# Fitting a nanobody to a DUF4174 domain

The site on this target, a DUF4174 domain-containing protein from Bacteroidota, posed a problem of mixed chemistry. Its helices and adjoining loops placed leucine and phenylalanine side chains beside acidic, basic and neutral polar ones. A binder had to cover the greasy patches without stranding their polar neighbors away from water.

Target sequence: MTFHNGLGQNLQSHKWNSRVILLFSDEFDSEKLQLQRTEIFSDPDGLKDRKLIVYTVLRSGYSKEPFKGEWIKSNQFASLKKSKEDFEVVLIGLDGMVKFRNDSLVPIQRIFDIIDGMPMRRLELKQKN

Starting nanobody: QVQLVESGGGLVQAGGSLRLSCAASGSTSNIKVMGWYRQAPGKQRELVAVILNGELASYADSVEGRSTISSDNAKNTVYLQLSSLKPEDTAVYYCNAIQIPNRRTLVYKSYWGQGTQVTVSS

In silico complex, binder last:
Amino acid sequence: MTFHNGLGQNLQSHKWNSRVILLFSDEFDSEKLQLQRTEIFSDPDGLKDRKLIVYTVLRSGYSKEPFKGEWIKSNQFASLKKSKEDFEVVLIGLDGMVKFRNDSLVPIQRIFDIIDGMPMRRLELKQKN
Amino acid sequence: QVQLVESGGGLVQAGGSLRLSCAASGSTSNIKVMGWYRQAPGKQRELVAVILNGELASYADSVEGRSTISSDNAKNTVYLQLSSLKPEDTAVYYCNAIQIPNRRTLVYKSYWGQGTQVTVSS
């Protein structure tokens, strides 16, 4: 893992622009992390349509997905992890608030279903018609 | 049932290069993750590189800039190109494949090859 010293992302900059998935793992070589990343990126159009930005967050730093091995050395998201397990998925809504968390693997359709039930998502879908 | 067979290991001088191959056979449908791990004597096994959905490659820090993982989906084969090899790259290299037959539950099976020895002499 290579750290890149650049401007870190923060959750406030995403508020009312994007929804955020945070993938917490102690280490990059976690099997759960790689499986979860695979599941999330199985439907990139679904992510885009729902304004989803994905970060992988390790003990040592974080990276915006999809990444090519560049990591930002920062603890910006660290306080948002609440599980004592070495893995957690967190969904943050457009309002910047946590909408879902789970310390087991999550099918991406479950996250989509949660988002698709939200009032702001329903407004987005009406505006497309 | 999936079998993984690694090849391409051997003895190489520092600064040299090797290309490792891992061929998957058997019931290979729904293999979603393939990767390379290595284990040096007295150390824990560590991830070297992983490729997700045959497309998205990621690398461990220790080999970033010195390795390339790629796949040939038609042959169910994944490759690891190692360059600028150092004595600390000496290890048994293992192929890993993860099969996800049911995406609704994310039940998965993980498979490992027997490994191929890479030895880098100074």

Residues are numbered sequentially along each chain, not by an antibody scheme. Every structure and change in binding described here was predicted by a computational model, and none was measured. Each step mutated the template, meaning the best design so far, and was compared with it.

## Step 1: L52G

Leu52, in the binder's CDR2, rested against target Arg37. With L52G, the design underperformed the template in silico. Gly52 only grazed target Thr38, and binder Asn53 traded its hydrogen bond to the Thr38 backbone for simple packing. Removing the side chain probably cost useful surface and loosened the loop.

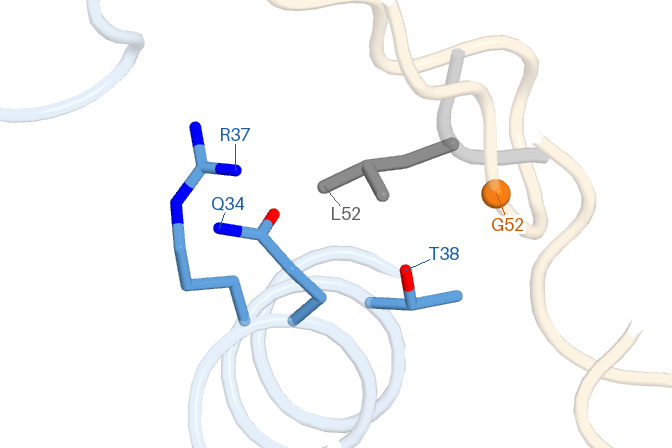
L52G near target Gln34, Arg37 and Thr38, with the old side chain gray, the new residue orange and target residues blue. The close-ups each come from a single predicted structure, whose polar contacts are dashed; some don't hold up in repeat predictions, and the text doesn't count them.

## Step 2: V50T+L56W

In CDR2, Val50 brushed target Gln34, while Leu56 lay against target Phe41 and Pro66. V50T+L56W underperformed badly in silico, and the model could not place the binder reliably. Either the added hydroxyl or the bulky indole could have been responsible.

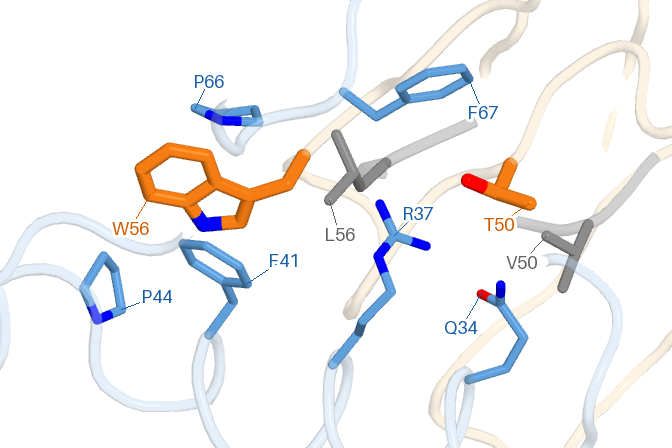
V50T+L56W with target Gln34, Arg37, Phe41, Pro44, Pro66 and Phe67.

## Step 3: L56I+S58N

L56I+S58N changed Leu56, the partner of target Phe41 and Pro66, along with CDR2's Ser58, which touched target Phe28 and Phe67 and hydrogen-bonded to Arg37. The pair outperformed the template in silico and was carried forward.

Ile56 kept Phe41 but lost Pro66, and Asn58 preserved all of serine's contacts. Binder Val33 shifted from target Thr38 to Gln34, binder Asn53 packed against Thr38, and binder Arg103 lost a hydrogen bond to target Ser42. A subtly better fit was plausible, but neither mutation could be credited alone.

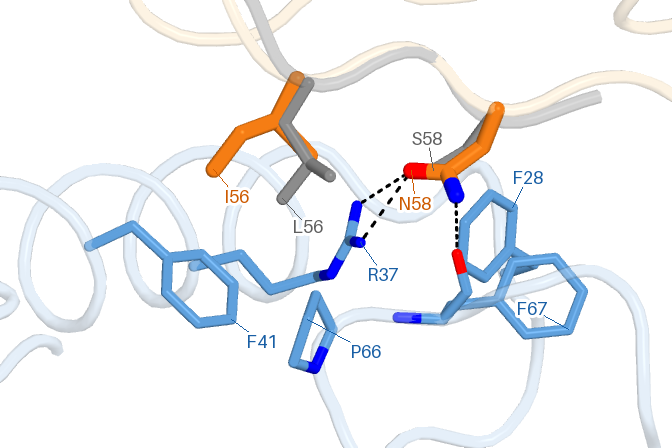
L56I+S58N with target Phe28, Arg37, Phe41, Pro66 and Phe67.

## Step 4: S110F

Ser110, in CDR3, hydrogen-bonded to target Glu31. S110F underperformed by a wide margin in silico, leaving no trustworthy arrangement of the complex. Phenylalanine could not donate that bond, and its ring may have crowded the carboxylate.

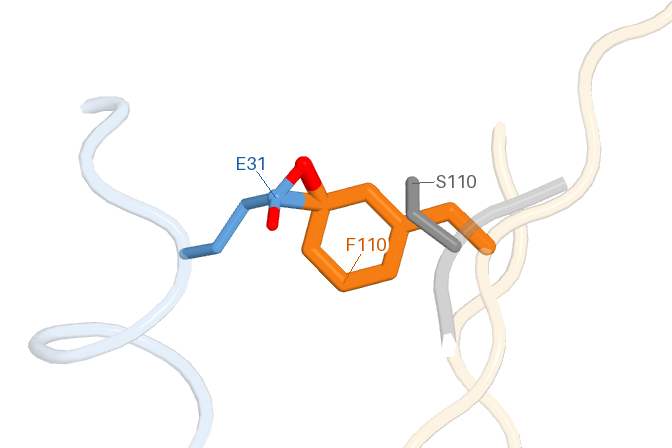
S110F beside target Glu31.

## Step 5: I98R

Ile98, also in CDR3, packed against target Glu31 and Leu35. In silico, I98R underperformed severely, and the binder's placement became uncertain. Although arginine could in principle pair with Glu31, its long, charged side chain was probably a poor substitute for compact hydrocarbon beside Leu35.

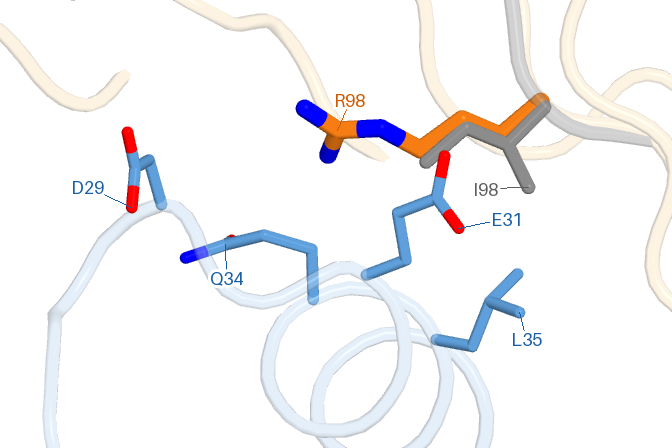
I98R laid onto the template's pose, with target Asp29, Glu31, Gln34 and Leu35.

## Step 6: S110K

S110K put a positive charge where Ser110 hydrogen-bonded to target Glu31. The variant greatly underperformed the template in silico.

Lys110 did form a salt bridge with Glu31, but the surrounding contacts rearranged. Binder Tyr108 gained a hydrogen bond to that glutamate, Ile98 lost contact with it, and Val33 slid back from target Gln34 to Thr38. Together with the phenylalanine result, this suggested that small size mattered more here than complementary charge.

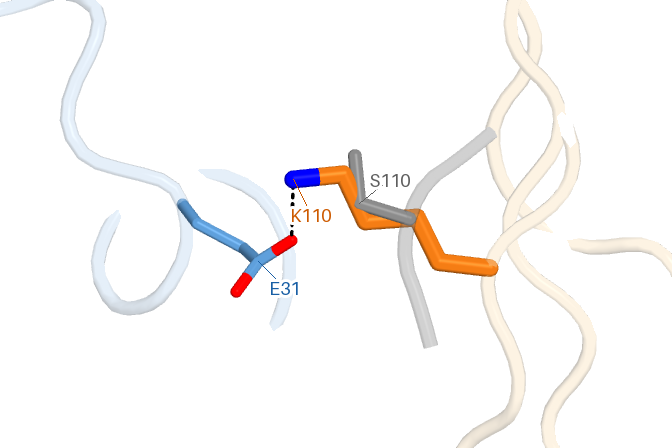
S110K beside target Glu31.

## Step 7: L106I

The binder's Leu106, in CDR3, nestled against Leu105 and Pro107 in a target loop. L106I heavily underperformed in silico, with no dependable binding geometry. Isoleucine is similarly hydrophobic but branches closer to the backbone, which may have spoiled the fit or the shape of CDR3.

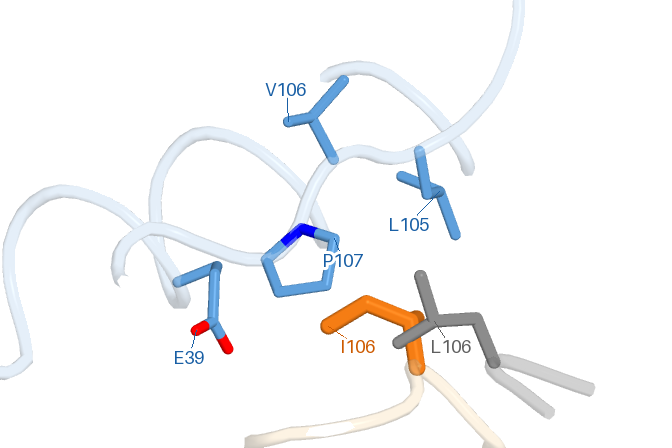
L106I with target Glu39, Leu105, Val106 and Pro107.

## Step 8: I98L

I98L moved the branch point of Ile98, the side chain lying against target Glu31 and Leu35. This design outperformed the template in silico and replaced it. Leu98 kept both partners, and binder Tyr108 gained a hydrogen bond to Glu31. Leucine's shape probably settled better among its neighbors, since that same bond had not rescued S110K.

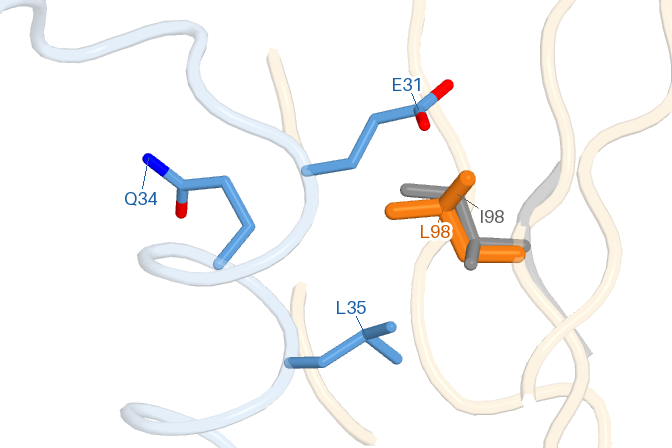
I98L with target Glu31, Gln34 and Leu35.

## Step 9: V33I+L98Y

Val33, in CDR1, now touched target Gln34 and Leu35, while Leu98 touched Glu31 and Leu35. Enlarging both with V33I+L98Y gave a design that underperformed drastically in silico and could not be positioned with confidence. The space around Leu35 may have been overfilled, though the two mutations' effects could not be separated.

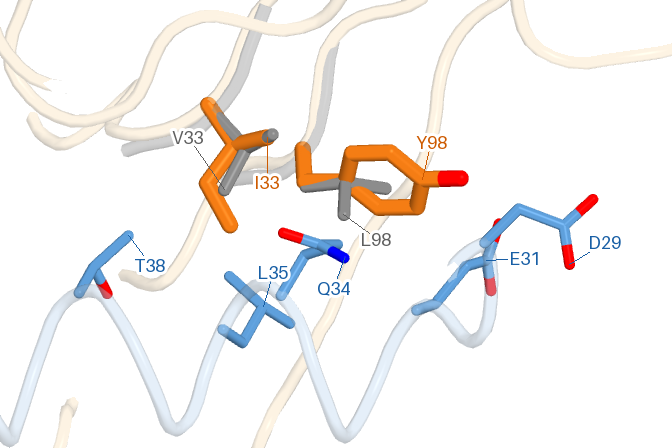
V33I+L98Y laid onto the template's pose, with target Asp29, Glu31, Gln34, Leu35 and Thr38.

## Step 10: R103Q

Arg103, in CDR3, formed a salt bridge with target Glu39. R103Q fell far short, underperforming the template in silico. The shorter, neutral Gln103 made no lasting contact with the target, so the loss of reach or of positive charge near Glu39 was a likely cause.

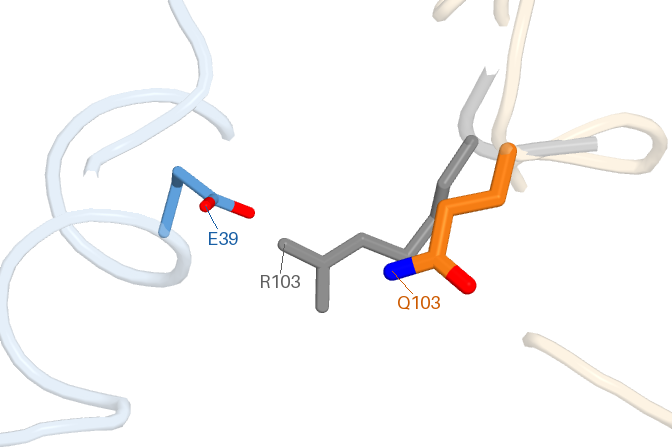
R103Q near target Glu39.

## Step 11: N58D+S110K

Binder Asn58 touched target Phe28 and Phe67 and hydrogen-bonded to Arg37, while Ser110 hydrogen-bonded to Glu31. N58D+S110K underperformed markedly in silico.

Both new residues formed salt bridges, Asp58 with Arg37 and Lys110 with Glu31. However, Asp58 lost Phe67, and binder Val33 lost target Leu35. Because S110K had already done badly alone, aspartate's own effect remained unclear.

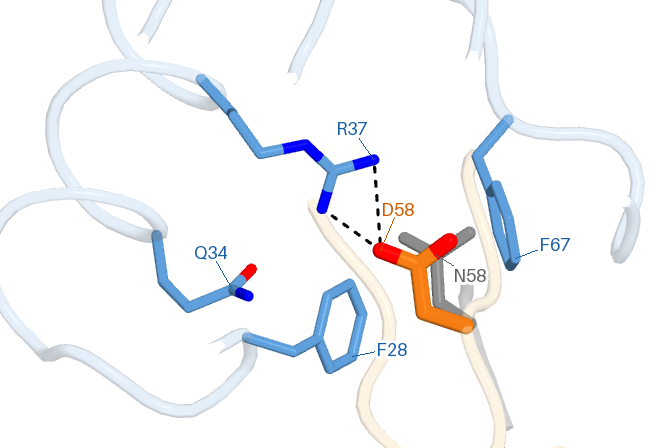
N58D with target Phe28, Gln34, Arg37 and Phe67.

## Step 12: L98M

L98M gave position 98 an unbranched side chain in place of the leucine touching target Glu31 and Leu35. The result underperformed substantially in silico. Met98 kept both contacts and added Gln34, so the contacts alone did not explain the loss. Methionine's flexibility may have made it costlier to hold in place.

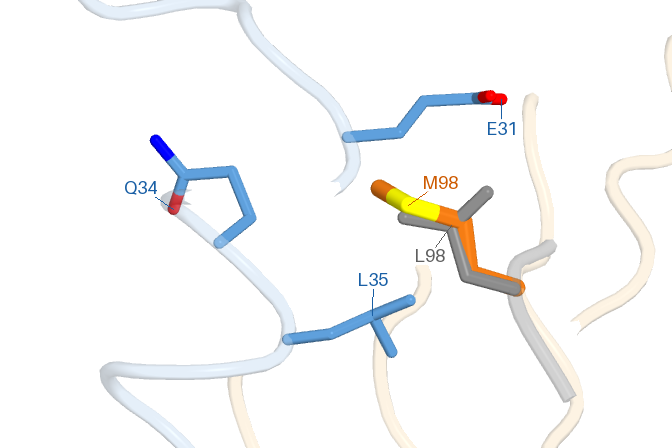
L98M with target Glu31, Gln34 and Leu35.

## Step 13: P101L

Pro101, in CDR3, had no persistent contact with the target. P101L outperformed the template in silico and became the new one.

Leu101 also stayed clear of the target. Binder Leu106 gained packing against target Glu39, while Arg103 lost its salt bridge to that residue. Removing proline's backbone constraint may have let the loop settle differently. That salt bridge was apparently dispensable here, so it may not have fully explained the R103Q result.

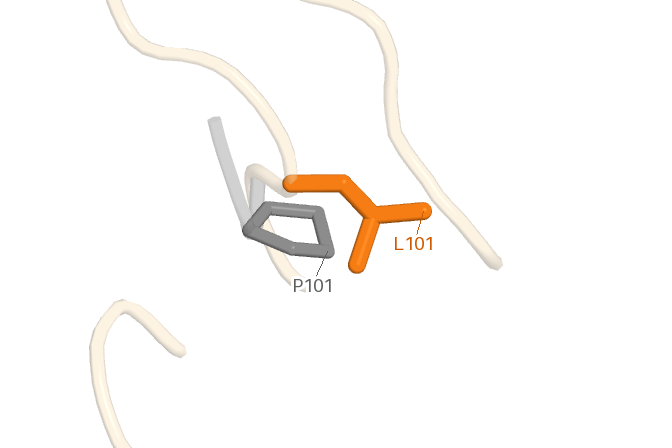
P101L, with no target residue close enough to be drawn.

## Step 14: V33L

V33L lengthened the CDR1 valine that lay against target Gln34 and Leu35. In silico, the mutant underperformed the template by a long way.

Leu33 kept only Gln34. Binder Leu98 also lost Leu35, and binder Lys32 and Asn53 lost target Thr38, although Arg103 regained its bonds to Glu39 and Ser42. The larger side chain seemed to prop the binder away from the helix.

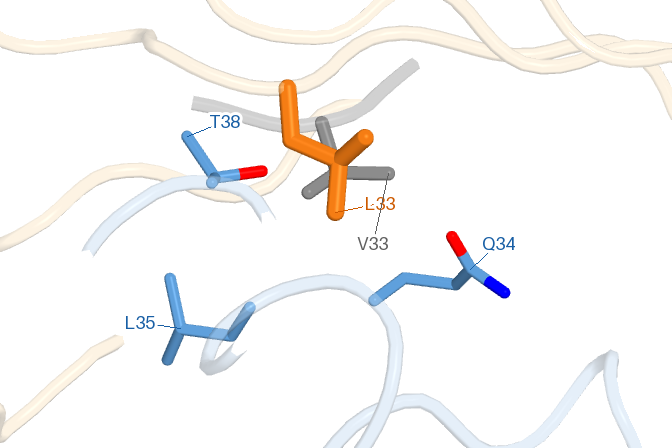
V33L with target Gln34, Leu35 and Thr38.

## Step 15: L52Q

By now binder Leu52 covered target Arg37, Thr38 and Phe41. Its polar replacement, L52Q, underperformed in silico.

Gln52 hydrogen-bonded to Thr38 and the Gln34 backbone, and binder Tyr37 also bonded to Gln34. Yet leucine's packing was gone, as were the contacts of binder Lys32 and Asn53 with Thr38 and of Val33 with Leu35. As with glycine, losing nonpolar coverage was the likely cost.

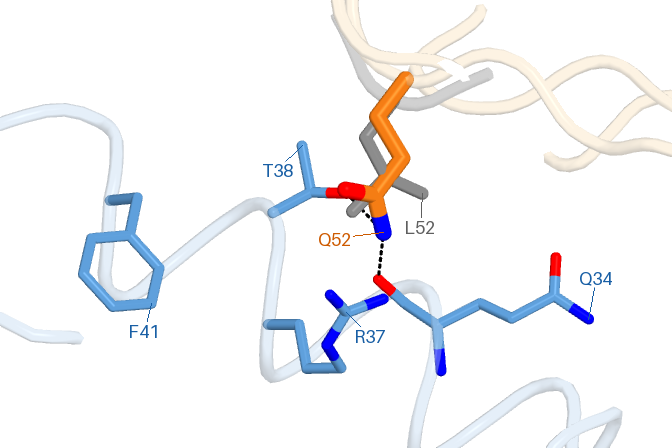
L52Q with target Gln34, Arg37, Thr38 and Phe41.

## Step 16: I100V

Ile100, in CDR3, leaned on target Leu35. I100V roughly matched the template in silico and was not kept. Val100 only skimmed Leu35, suggesting that isoleucine's extra carbon contributed little.

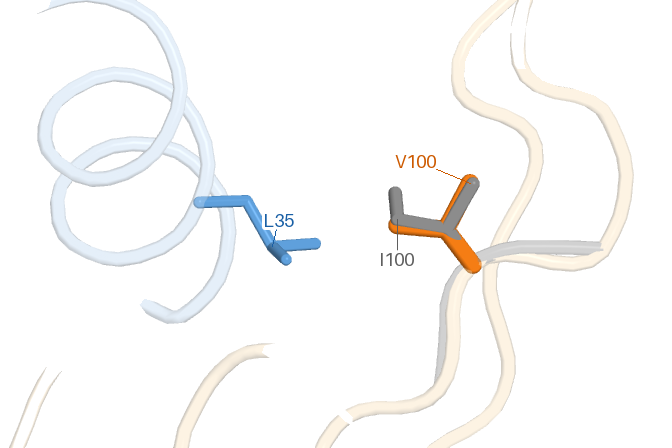
I100V beside target Leu35.

## Step 17: L52Y+L98R

L52Y+L98R replaced two binder leucines, one against target Arg37, Thr38 and Phe41, the other against Glu31 and Leu35. The combination underperformed sharply in silico and yielded no credible docked structure. Arginine at 98 had already had that effect alone, so tyrosine at 52 could not be judged.

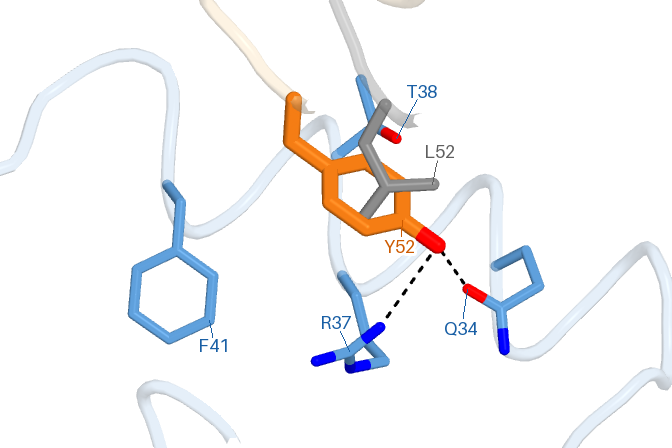
L52Y with target Gln34, Arg37, Thr38 and Phe41.

## The resulting design

The best design came from step 13 and carried L56I+S58N+I98L+P101L. It far outperformed the starting nanobody in silico, with a confidently predicted interface.

Final sequence: QVQLVESGGGLVQAGGSLRLSCAASGSTSNIKVMGWYRQAPGKQRELVAVILNGEIANYADSVEGRSTISSDNAKNTVYLQLSSLKPEDTAVYYCNALQILNRRTLVYKSYWGQGTQVTVSS

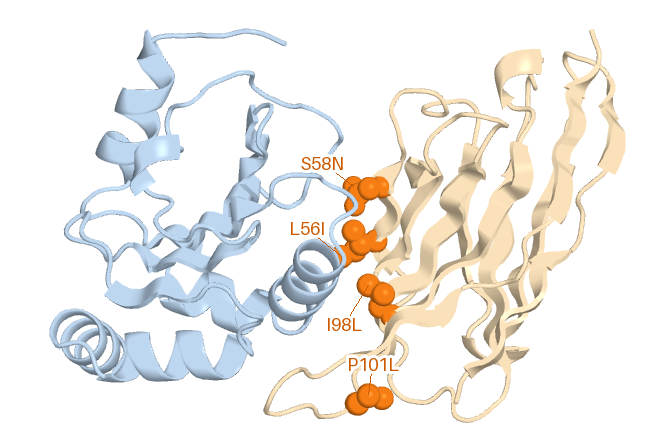
The final complex, with the target pale blue, the binder pale orange and side chains that differ from the start as orange spheres.

## What the target wants from a binder

The predictions favored closely fitted aliphatic side chains. Around target Leu35, that meant valine at binder position 33, leucine at 98, and isoleucine or valine at 100. Leucine suited position 52, across target Arg37, Thr38 and Phe41, and position 106, against target Glu39 and the Leu105–Pro107 loop. Ile56 on Phe41 and Asn58 beside Phe28, Phe67 and Arg37 were favored as a pair, while binder Leu47 and Tyr37 added framework contacts at target Asp29.

At target Glu31, the model preferred a small hydrogen-bond donor, binder Ser110, alongside Tyr108. It also preferred arginine to glutamine at 103, and leucine to proline at 101, away from direct contact.

The predictions argued against large side chains at 110, leucine at 33, arginine or methionine at 98, isoleucine at 106, and glycine or glutamine at 52. Above all, they discouraged giving up snug packing to gain a salt bridge or hydrogen bond.